# Side-chain swaps in a minibinder for an archaeal PPC domain-containing protein

Target sequence: MPPMESQIFRKKGVRRYLTLVLDEGDGMLESIKASMLEHAVYDVKIEAVEGNVQEAVINYFERNQFRSSTLKGNEIMIASGNFKLSYGELFGTFKLATGDKPPMQGTLVKGKAANGLTISLSFIEYISADAAEAEAAEAKASEKPVEQLIAVAVPNYTN

Starting minibinder: DKTYSFEELKDIMLNKFKTNEEKRKFLINLYYVFKAALEGGSKFDKEDIKDPKGLGFYVEKMSNGEINLEELSDEEFEKFLESLR

Backbone model:
């Protein structure tokens, strides 16, 4: 009987990058969660968020108090974070700065896109060693860097 | 904008949710709020972190990696809740 464990050692982690383009009114957390489920991943890094929010609610701890702030109609200057999908919910840290307030670092409770919001995220996908070798060979043959595979995903969410 | 003390957060967690699943989700969210705060350089007052019946005690220890309340079994979580009363 062949060893049952031999197949596990043939997987490799590859970092995938994805950009979500949100329509006005789309939910940020809902779009991130949908993307995670589509790719069967349970841990993502938020690399950047660009554009404007109609509304964002962030919970954070500052000056020895738990605080909940609501931002409306603001351009995002800085955004990054990490999310895990657990118990049917997103959990994670989120840093957010808009033009009107210093950076807040806490959790994103709600986010609603204005026109032109994009979310850049990344995650690790485990693929066979053979598939990883094929991807590396294809990228090398094209004379492009193998630093990342960039996929542009446009969420097909209607308001 | 709204603010809450550790005692108010404890009361919410223990008394405002019907299920242990809801209480666990609330605690995990608090864990990430405080983890984010520590990454950003926030400090906790000694008065808020010294009482083992206070949320500040456990949230601070979770943020330092000394305890992982995310990974408690259901039985361990029930015992944790009772320890706060």
């Amino acid at each position: 009987m062949p060893p049952m464990e031999s197949q596990i050692f043939r997987k490799k982690g590859v970092r995938r990058y994805l950009t979500l383009v949100l329509d006005e009114g789309d939910g940020m957390l809902e779009s991130i969660k949908a993307s995670m489920l589509e790719h069967a991943v349970y841990d993502v890094k938020i690399e950047a968020v660009e554009g404007n929010v109609q509304e964002a609610v962030i919970n954070y701890f500052e000056r020895n108090q738990f605080r909940s702030s609501t931002l409306k109609g603001n351009e995002i200057m800085i955004a990054s974070g990490n999310f895990k999908l657990s118990y049917g919910e997103l959990f994670g840290t989120f840093k957010l700065a808009t033009g009107d307030k210093p950076p807040m670092q806490g959790t994103l409770v709600k986010g609603k896109a204005a026109n032109g919001l994009t979310i850049s995220l990344s995650f690790i996908e485990y693929i066979s060693a053979d598939a990883a070798e094929a991807e590396a060979a294809e990228a090398k043959a094209s004379e492009k860097p193998v630093e990342q595979l960039i996929a542009v995903a446009v969420p097909n969410y209607t308001n | 904008d709204k603010t809450y003390s550790f005692e108010e957060l404890k009361d919410i967690m223990l008394n405002k949710f019907k299920t242990n699943e809801e209480k666990r989700k609330f605690l995990i969210n608090l864990y990430y709020v405080f983890k984010a705060a520590l990454e950003g350089g926030s400090k906790f007052d000694k008065e808020d972190i010294k009482d083992p019946k206070g949320l500040g005690f456990y949230v601070e220890k979770m943020s330092n990696g000394e305890i992982n309340l995310e990974e408690l079994s259901d039985e361990e979580f029930e015992k944790f809740l009772e320890s706060l009363r």

Nothing here was measured: all structures and binding effects are a model's predictions.

## Y4->F and Y32->Q

Binder Y4 lies against target F66, sharing a backbone hydrogen bond, while Y32 in helix 2 covers target F91 and G92. What do Y4->F and Y32->Q do?

Prediction: The pair is tolerated, ranking about level, and the starting sequence remains the working design. F4 keeps both interactions, suggesting the hydroxyl is dispensable. Q32 only grazes target F91 and T107, at no evident net cost.

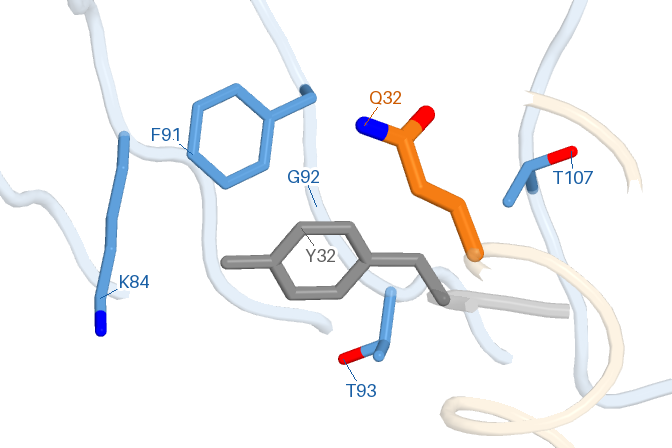
Y32->Q near target F91, G92 and T107, with the old side chain gray, the new one orange and target residues blue. Dashes in these pictures mark polar contacts in a single prediction; a bond that most other predictions lack is treated as absent in the text.

## I28->L and S42->E

Binder I28 in helix 2 rests on target Y87 and F91; loop residue S42 hardly reaches target F61. How do I28->L and S42->E fare?

Prediction: This candidate is a better predicted binder and becomes the working design. L28 keeps both aromatic partners. E42 hydrogen-bonds to the backbone of target R63, which may outweigh its closeness to the like-charged target E62. Either swap could be responsible.

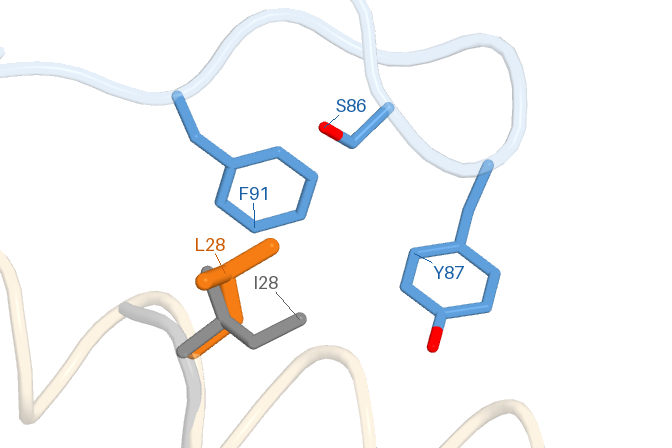
I28->L beside target S86, Y87 and F91.

## L28->F and A36->P

Binder L28 touches target Y87 and F91. A36, further along helix 2, meets target T93, Q105 and G106, with a backbone hydrogen bond to Q105. What follows from L28->F and A36->P?

Prediction: The swaps are harmless overall, and the working design stays. F28 loses Y87, and P36 loses G106 and the hydrogen bond. New bonds from binder Y32 to target K84 and T93 may compensate.

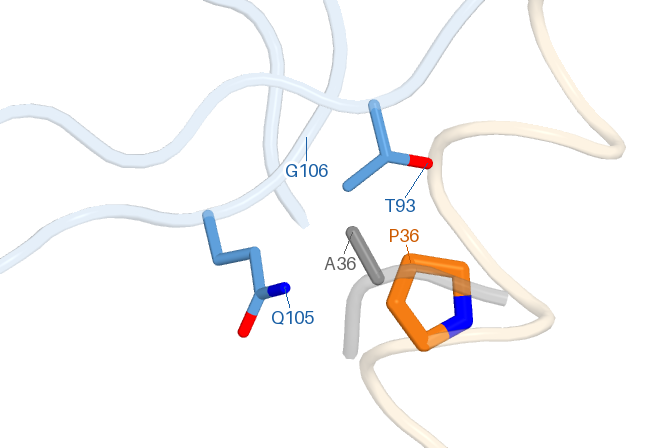
A36->P beside target T93, Q105 and G106.

## K25->S and E39->K

In helix 2, binder K25 lies along target Y87 and F91 and forms a salt bridge with target E89. Binder E39 skims target T93 and Q105. What about K25->S with E39->K?

Prediction: The candidate is inferior by the score and is dropped. Both new residues make only faint contact. Serine has neither lysine's reach nor its charge, so the lost salt bridge and packing are plausible causes.

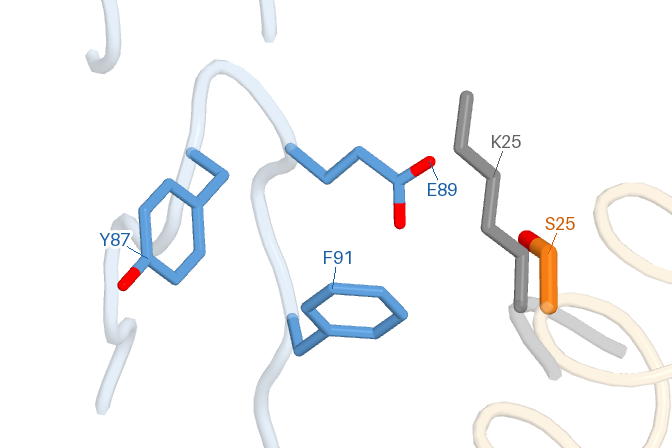
K25->S near target Y87, E89 and F91.

## L28->K and F34->E

Binder L28 sits against target Y87 and F91, and F34 in helix 2 against target F61. How does the interface take L28->K and F34->E?

Prediction: The pair is severely damaging and is discarded. K28 retains only F91, and E34 scarcely meets F61. Charged groups probably make poor replacements for hydrophobic ones beside these aromatic rings.

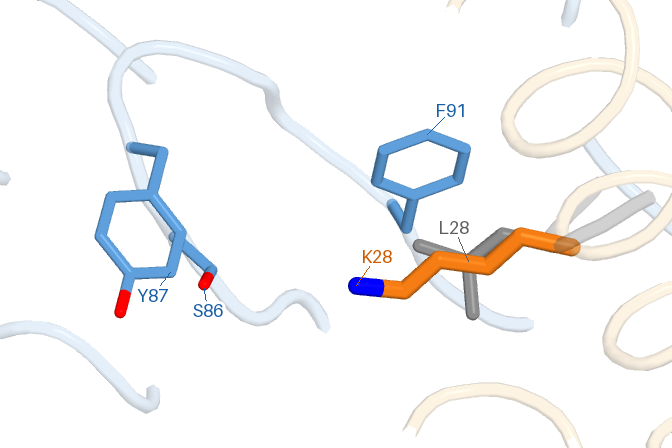
L28->K beside target S86, Y87 and F91.

## E21->K and E42->S

Binder E21 in helix 2 touches target Y87, while E42 meets target E62 and bonds to the R63 backbone. What happens with E21->K and E42->S?

Prediction: This is a far poorer predicted binder and is not kept. K21 finds no lasting partner, S42 loses the hydrogen bond, and binder R24, K25 and L28 all leave Y87. Weakening two separate patches may explain the large drop.

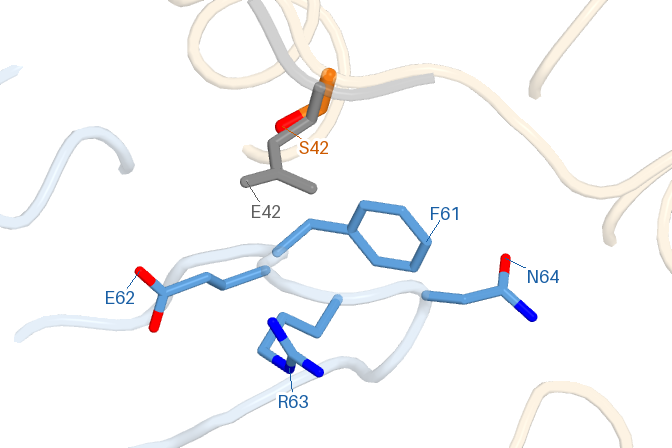
E42->S near target F61, E62, R63 and N64.

## D1->Y and A36->Q

The binder's terminal D1 hydrogen-bonds to target S69, and A36 nestles against target T93, Q105 and G106. What is the effect of D1->Y and A36->Q?

Prediction: The swaps are very harmful, so the working design stands. Y1 touches target R67 and S69 without the hydrogen bond. Q36 loses G106 and the backbone bond to Q105. The tolerated proline did too, so glutamine's greater length may matter more.

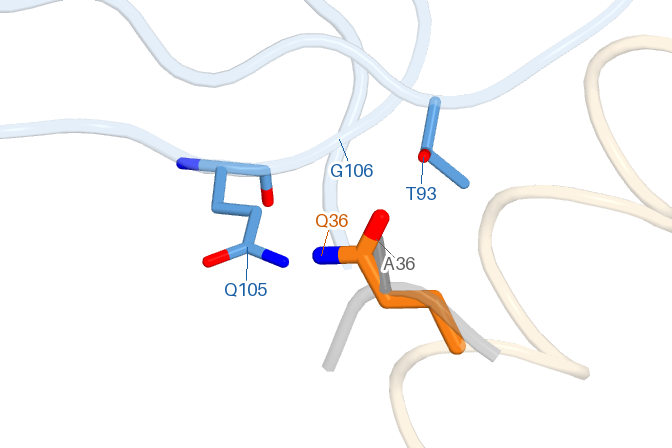
A36->Q beside target T93, Q105 and G106.

## F6->L and L28->W

Binder F6 in helix 1 leans on target F61, and L28 on target Y87 and F91. Where do F6->L and L28->W leave the design?

Prediction: The candidate is inferior by the score and is set aside. L6 still reaches F61, but W28 keeps only F91, and binder E21, R24 and K25 lose Y87. Tryptophan may be too bulky here.

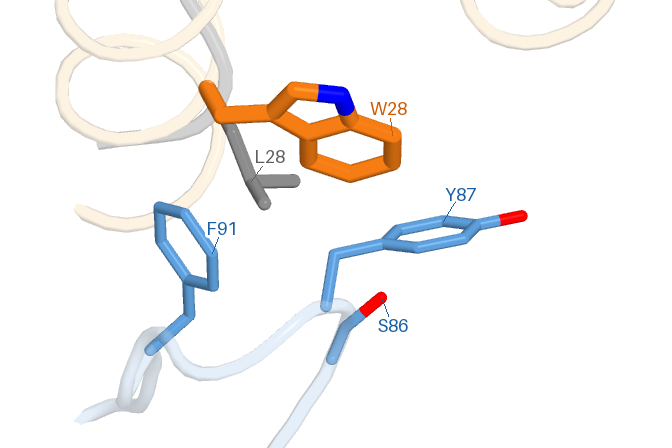
L28->W beside target S86, Y87 and F91.

## K25->I and D45->T

Binder K25 spans target Y87, E89 and F91, while loop residue D45 hydrogen-bonds to target N64 through both backbone and side chain. How do K25->I and D45->T compare?

Prediction: Together they are damaging, and neither is kept. I25 holds only F91, and T45 has no stable contact. Losing the E89 salt bridge and the N64 bonds probably outweighs a new bridge from binder E70 to target K84.

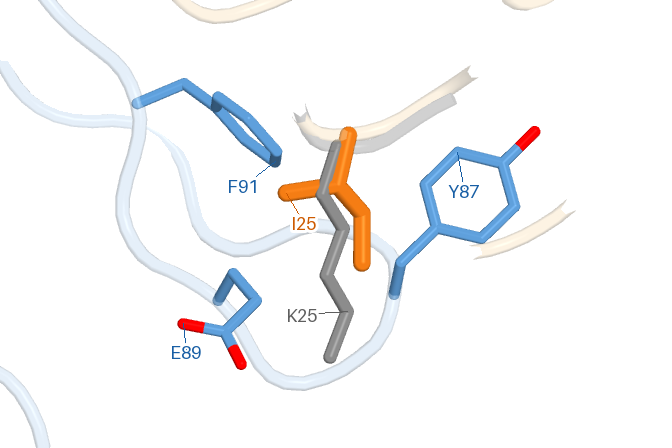
K25->I near target Y87, E89 and F91.

## Y4->D and Y32->W

Binder Y4 has ring and backbone contacts with target F66, and Y32 covers target F91 and G92. What comes of Y4->D and Y32->W?

Prediction: The result is a poorer predicted binder, and the working design is unchanged. W32 additionally reaches target K84 and T93, while D4 keeps only the backbone bond. Since phenylalanine was tolerated at position 4, the missing ring is a reasonable suspect.

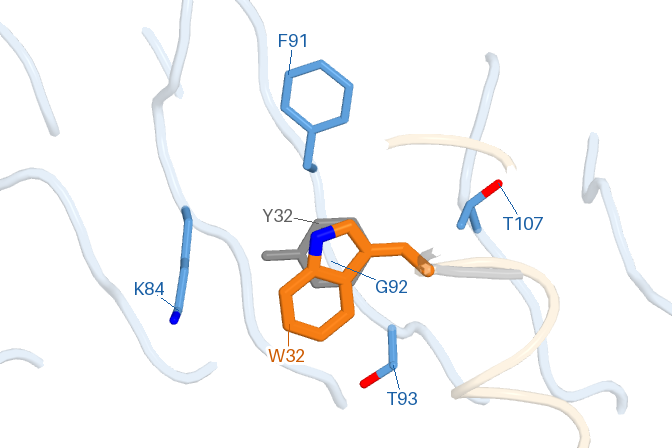
Y32->W among target K84, F91, G92, T93 and T107.

## D1->E and E42->V

Binder D1 bonds to target S69, and E42 to the backbone of target R63. What do D1->E and E42->V bring?

Prediction: The pair is harmful and is dropped. E1 merely brushes the target around S69. V42 settles against target F61 but has no polar group to bond with R63, and binder D45 loses contacts with target N64. The lost hydrogen bonds probably contribute.

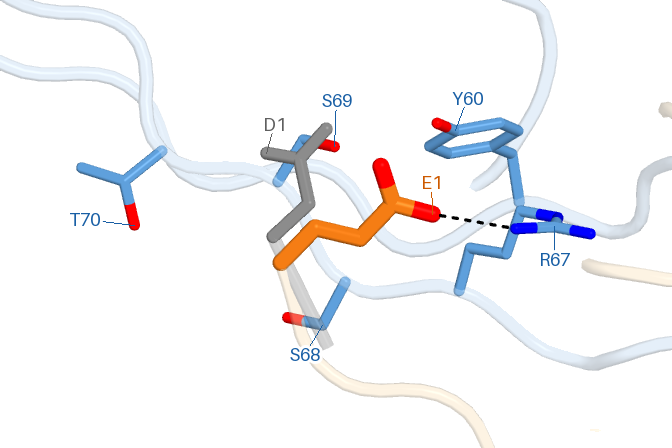
D1->E near target Y60, R67, S68 and S69.

## T3->V and L30->V

Binder T3, in the N-terminal loop, touches target Q65 and R67; L30 in helix 2 touches target F66. How do T3->V and L30->V perform?

Prediction: The swaps are advantageous, and both enter the working design. V3 keeps threonine's partners, while V30 only grazes target F61 and F66. Binder L9 gains F61 and Y32 gains target K84, hinting at a subtle repacking, but the contacts offer no clear explanation.

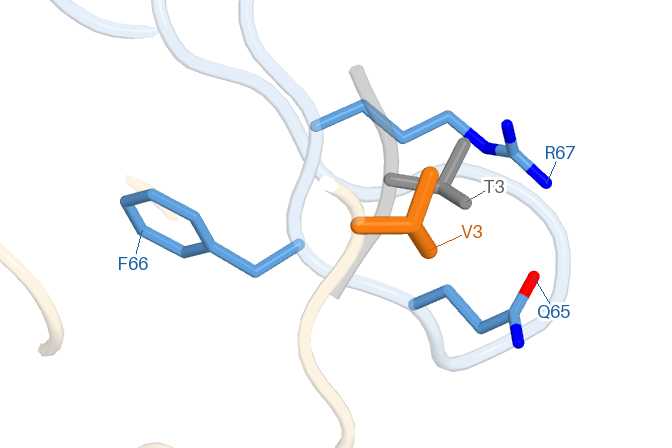
T3->V beside target Q65, F66 and R67.

## E42->R and F44->M

Binder E42 bonds to the target R63 backbone, and F44, in the same loop, meets target F61 and N64. What changes with E42->R and F44->M?

Prediction: This candidate is inferior by the score and is not adopted. R42 touches target E62 but loses the R63 bond, and M44 keeps only F61. The backbone bond may be worth more than an opposite charge near E62.

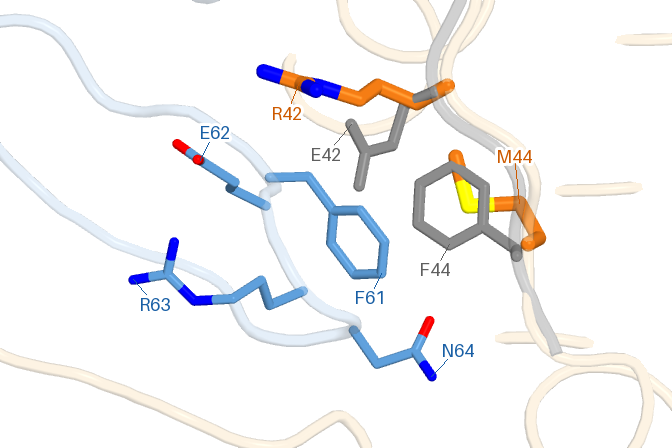
E42->R and F44->M near target F61, E62, R63 and N64.

## L28->W and V33->K

Binder L28 contacts target Y87 and F91. V33 in helix 2 is surrounded by target N59, Y60, F61, F66 and T107. What is expected of L28->W with V33->K?

Prediction: The combination is severely damaging and is discarded. The model cannot place the binder reliably, so new contacts are unknown. A long, charged lysine probably fits badly in valine's enclosed site, though W28 also appeared in an earlier poorer candidate.

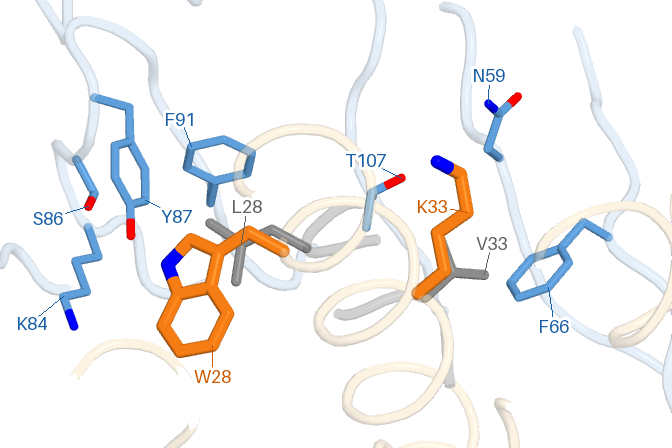
V33->K and L28->W with target N59, F66, Y87, F91 and T107.

## D48->E and K50->N

In helix 3, binder D48 is now only just within reach of target N64, and K50 has no consistent target partner. What do D48->E and K50->N achieve?

Prediction: The pair is helpful and joins the working design. E48 rests against N64, probably thanks to its extra methylene, and binder V30 gains firmer contact with target F61. N50 stays off the target, although an indirect contribution remains possible.

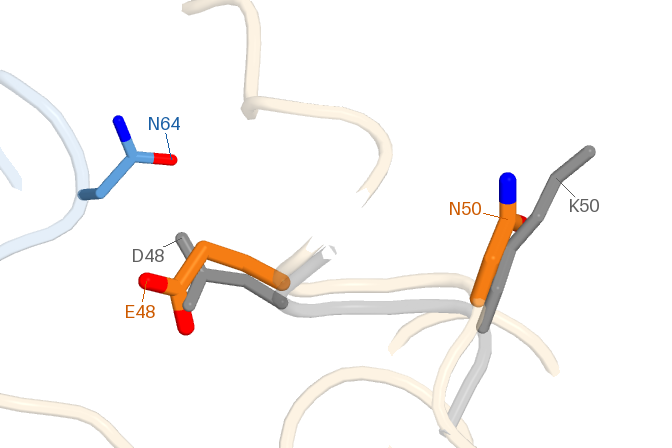
D48->E and K50->N, shown with target N64.

## A36->M and E42->I

Binder A36 fits against target T93, Q105 and G106, while E42 touches target E62 and bonds to the R63 backbone. How do A36->M and E42->I turn out?

Prediction: The candidate is far inferior by the score, and the working design stays. M36 keeps all three neighbors, but I42 loses the bond, and binder K35 leaves target T93. Crowding by methionine may compound the lost polar anchor.

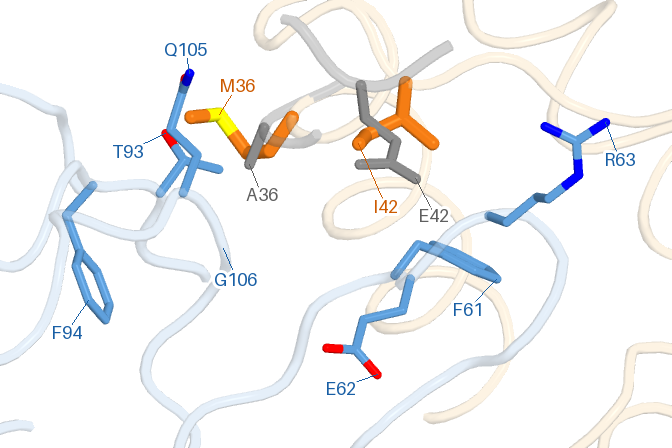
A36->M and E42->I near target E62, R63, T93, Q105 and G106.

## L28->T and V33->L

Binder L28 meets target Y87 and F91, and V33 sits among target N59, Y60, F61, F66 and T107. What results from L28->T and V33->L?

Prediction: This is a much poorer predicted binder and is not kept. T28 loses Y87, while L33 and its binder neighbors V30 and F34 all lose F61. Even one extra carbon at position 33 may disturb the fit, though the threonine could share the blame.

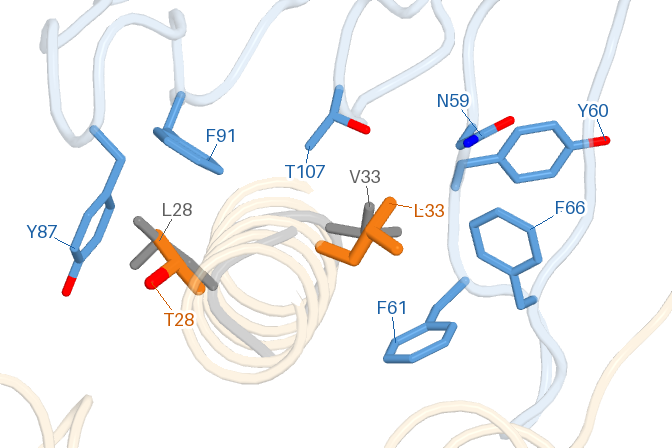
V33->L and L28->T with target N59, F61, F66, Y87 and F91.

## What this target wants from a binder

The best design carries T3->V, I28->L, L30->V, S42->E, D48->E and K50->N. It is a far better predicted binder than the start, with a confidently modelled interface.

Final sequence: DKVYSFEELKDIMLNKFKTNEEKRKFLLNVYYVFKAALEGGEKFDKEEINDPKGLGFYVEKMSNGEINLEELSDEEFEKFLESLR

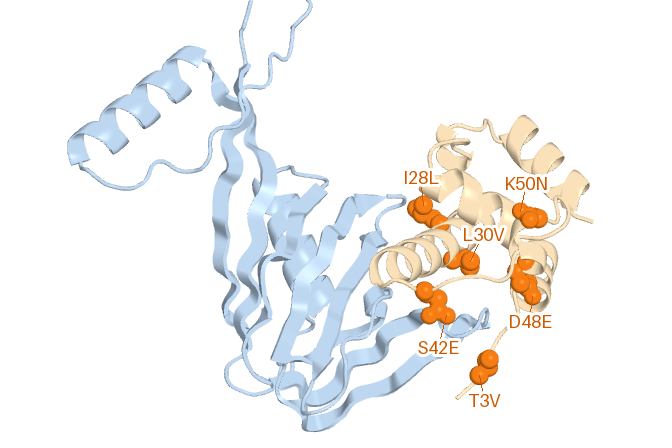
The final complex, with the target pale blue, the binder pale orange and changed side chains as orange spheres.

Because swaps came in pairs, each preference is an inference. The predictions favor a hydrophobic face over the target's aromatic residues. Binder V33 sits at its center, with F6, L9, V30, F34 and F44 around target F61, an aromatic ring at position 4 against target F66, and leucine at 28 against target Y87 and F91. Position 36 appears to suit a compact residue, while position 32 looks more forgiving.

Around that face, the predictions favor polar anchors: binder K25 paired with target E89, E42 bonded to the target R63 backbone, and D45 and E48 at target N64. They argue against charges at 28, 33 or 34, tryptophan at 28, anything larger than valine at 33, long side chains at 36, and giving up K25 or E42.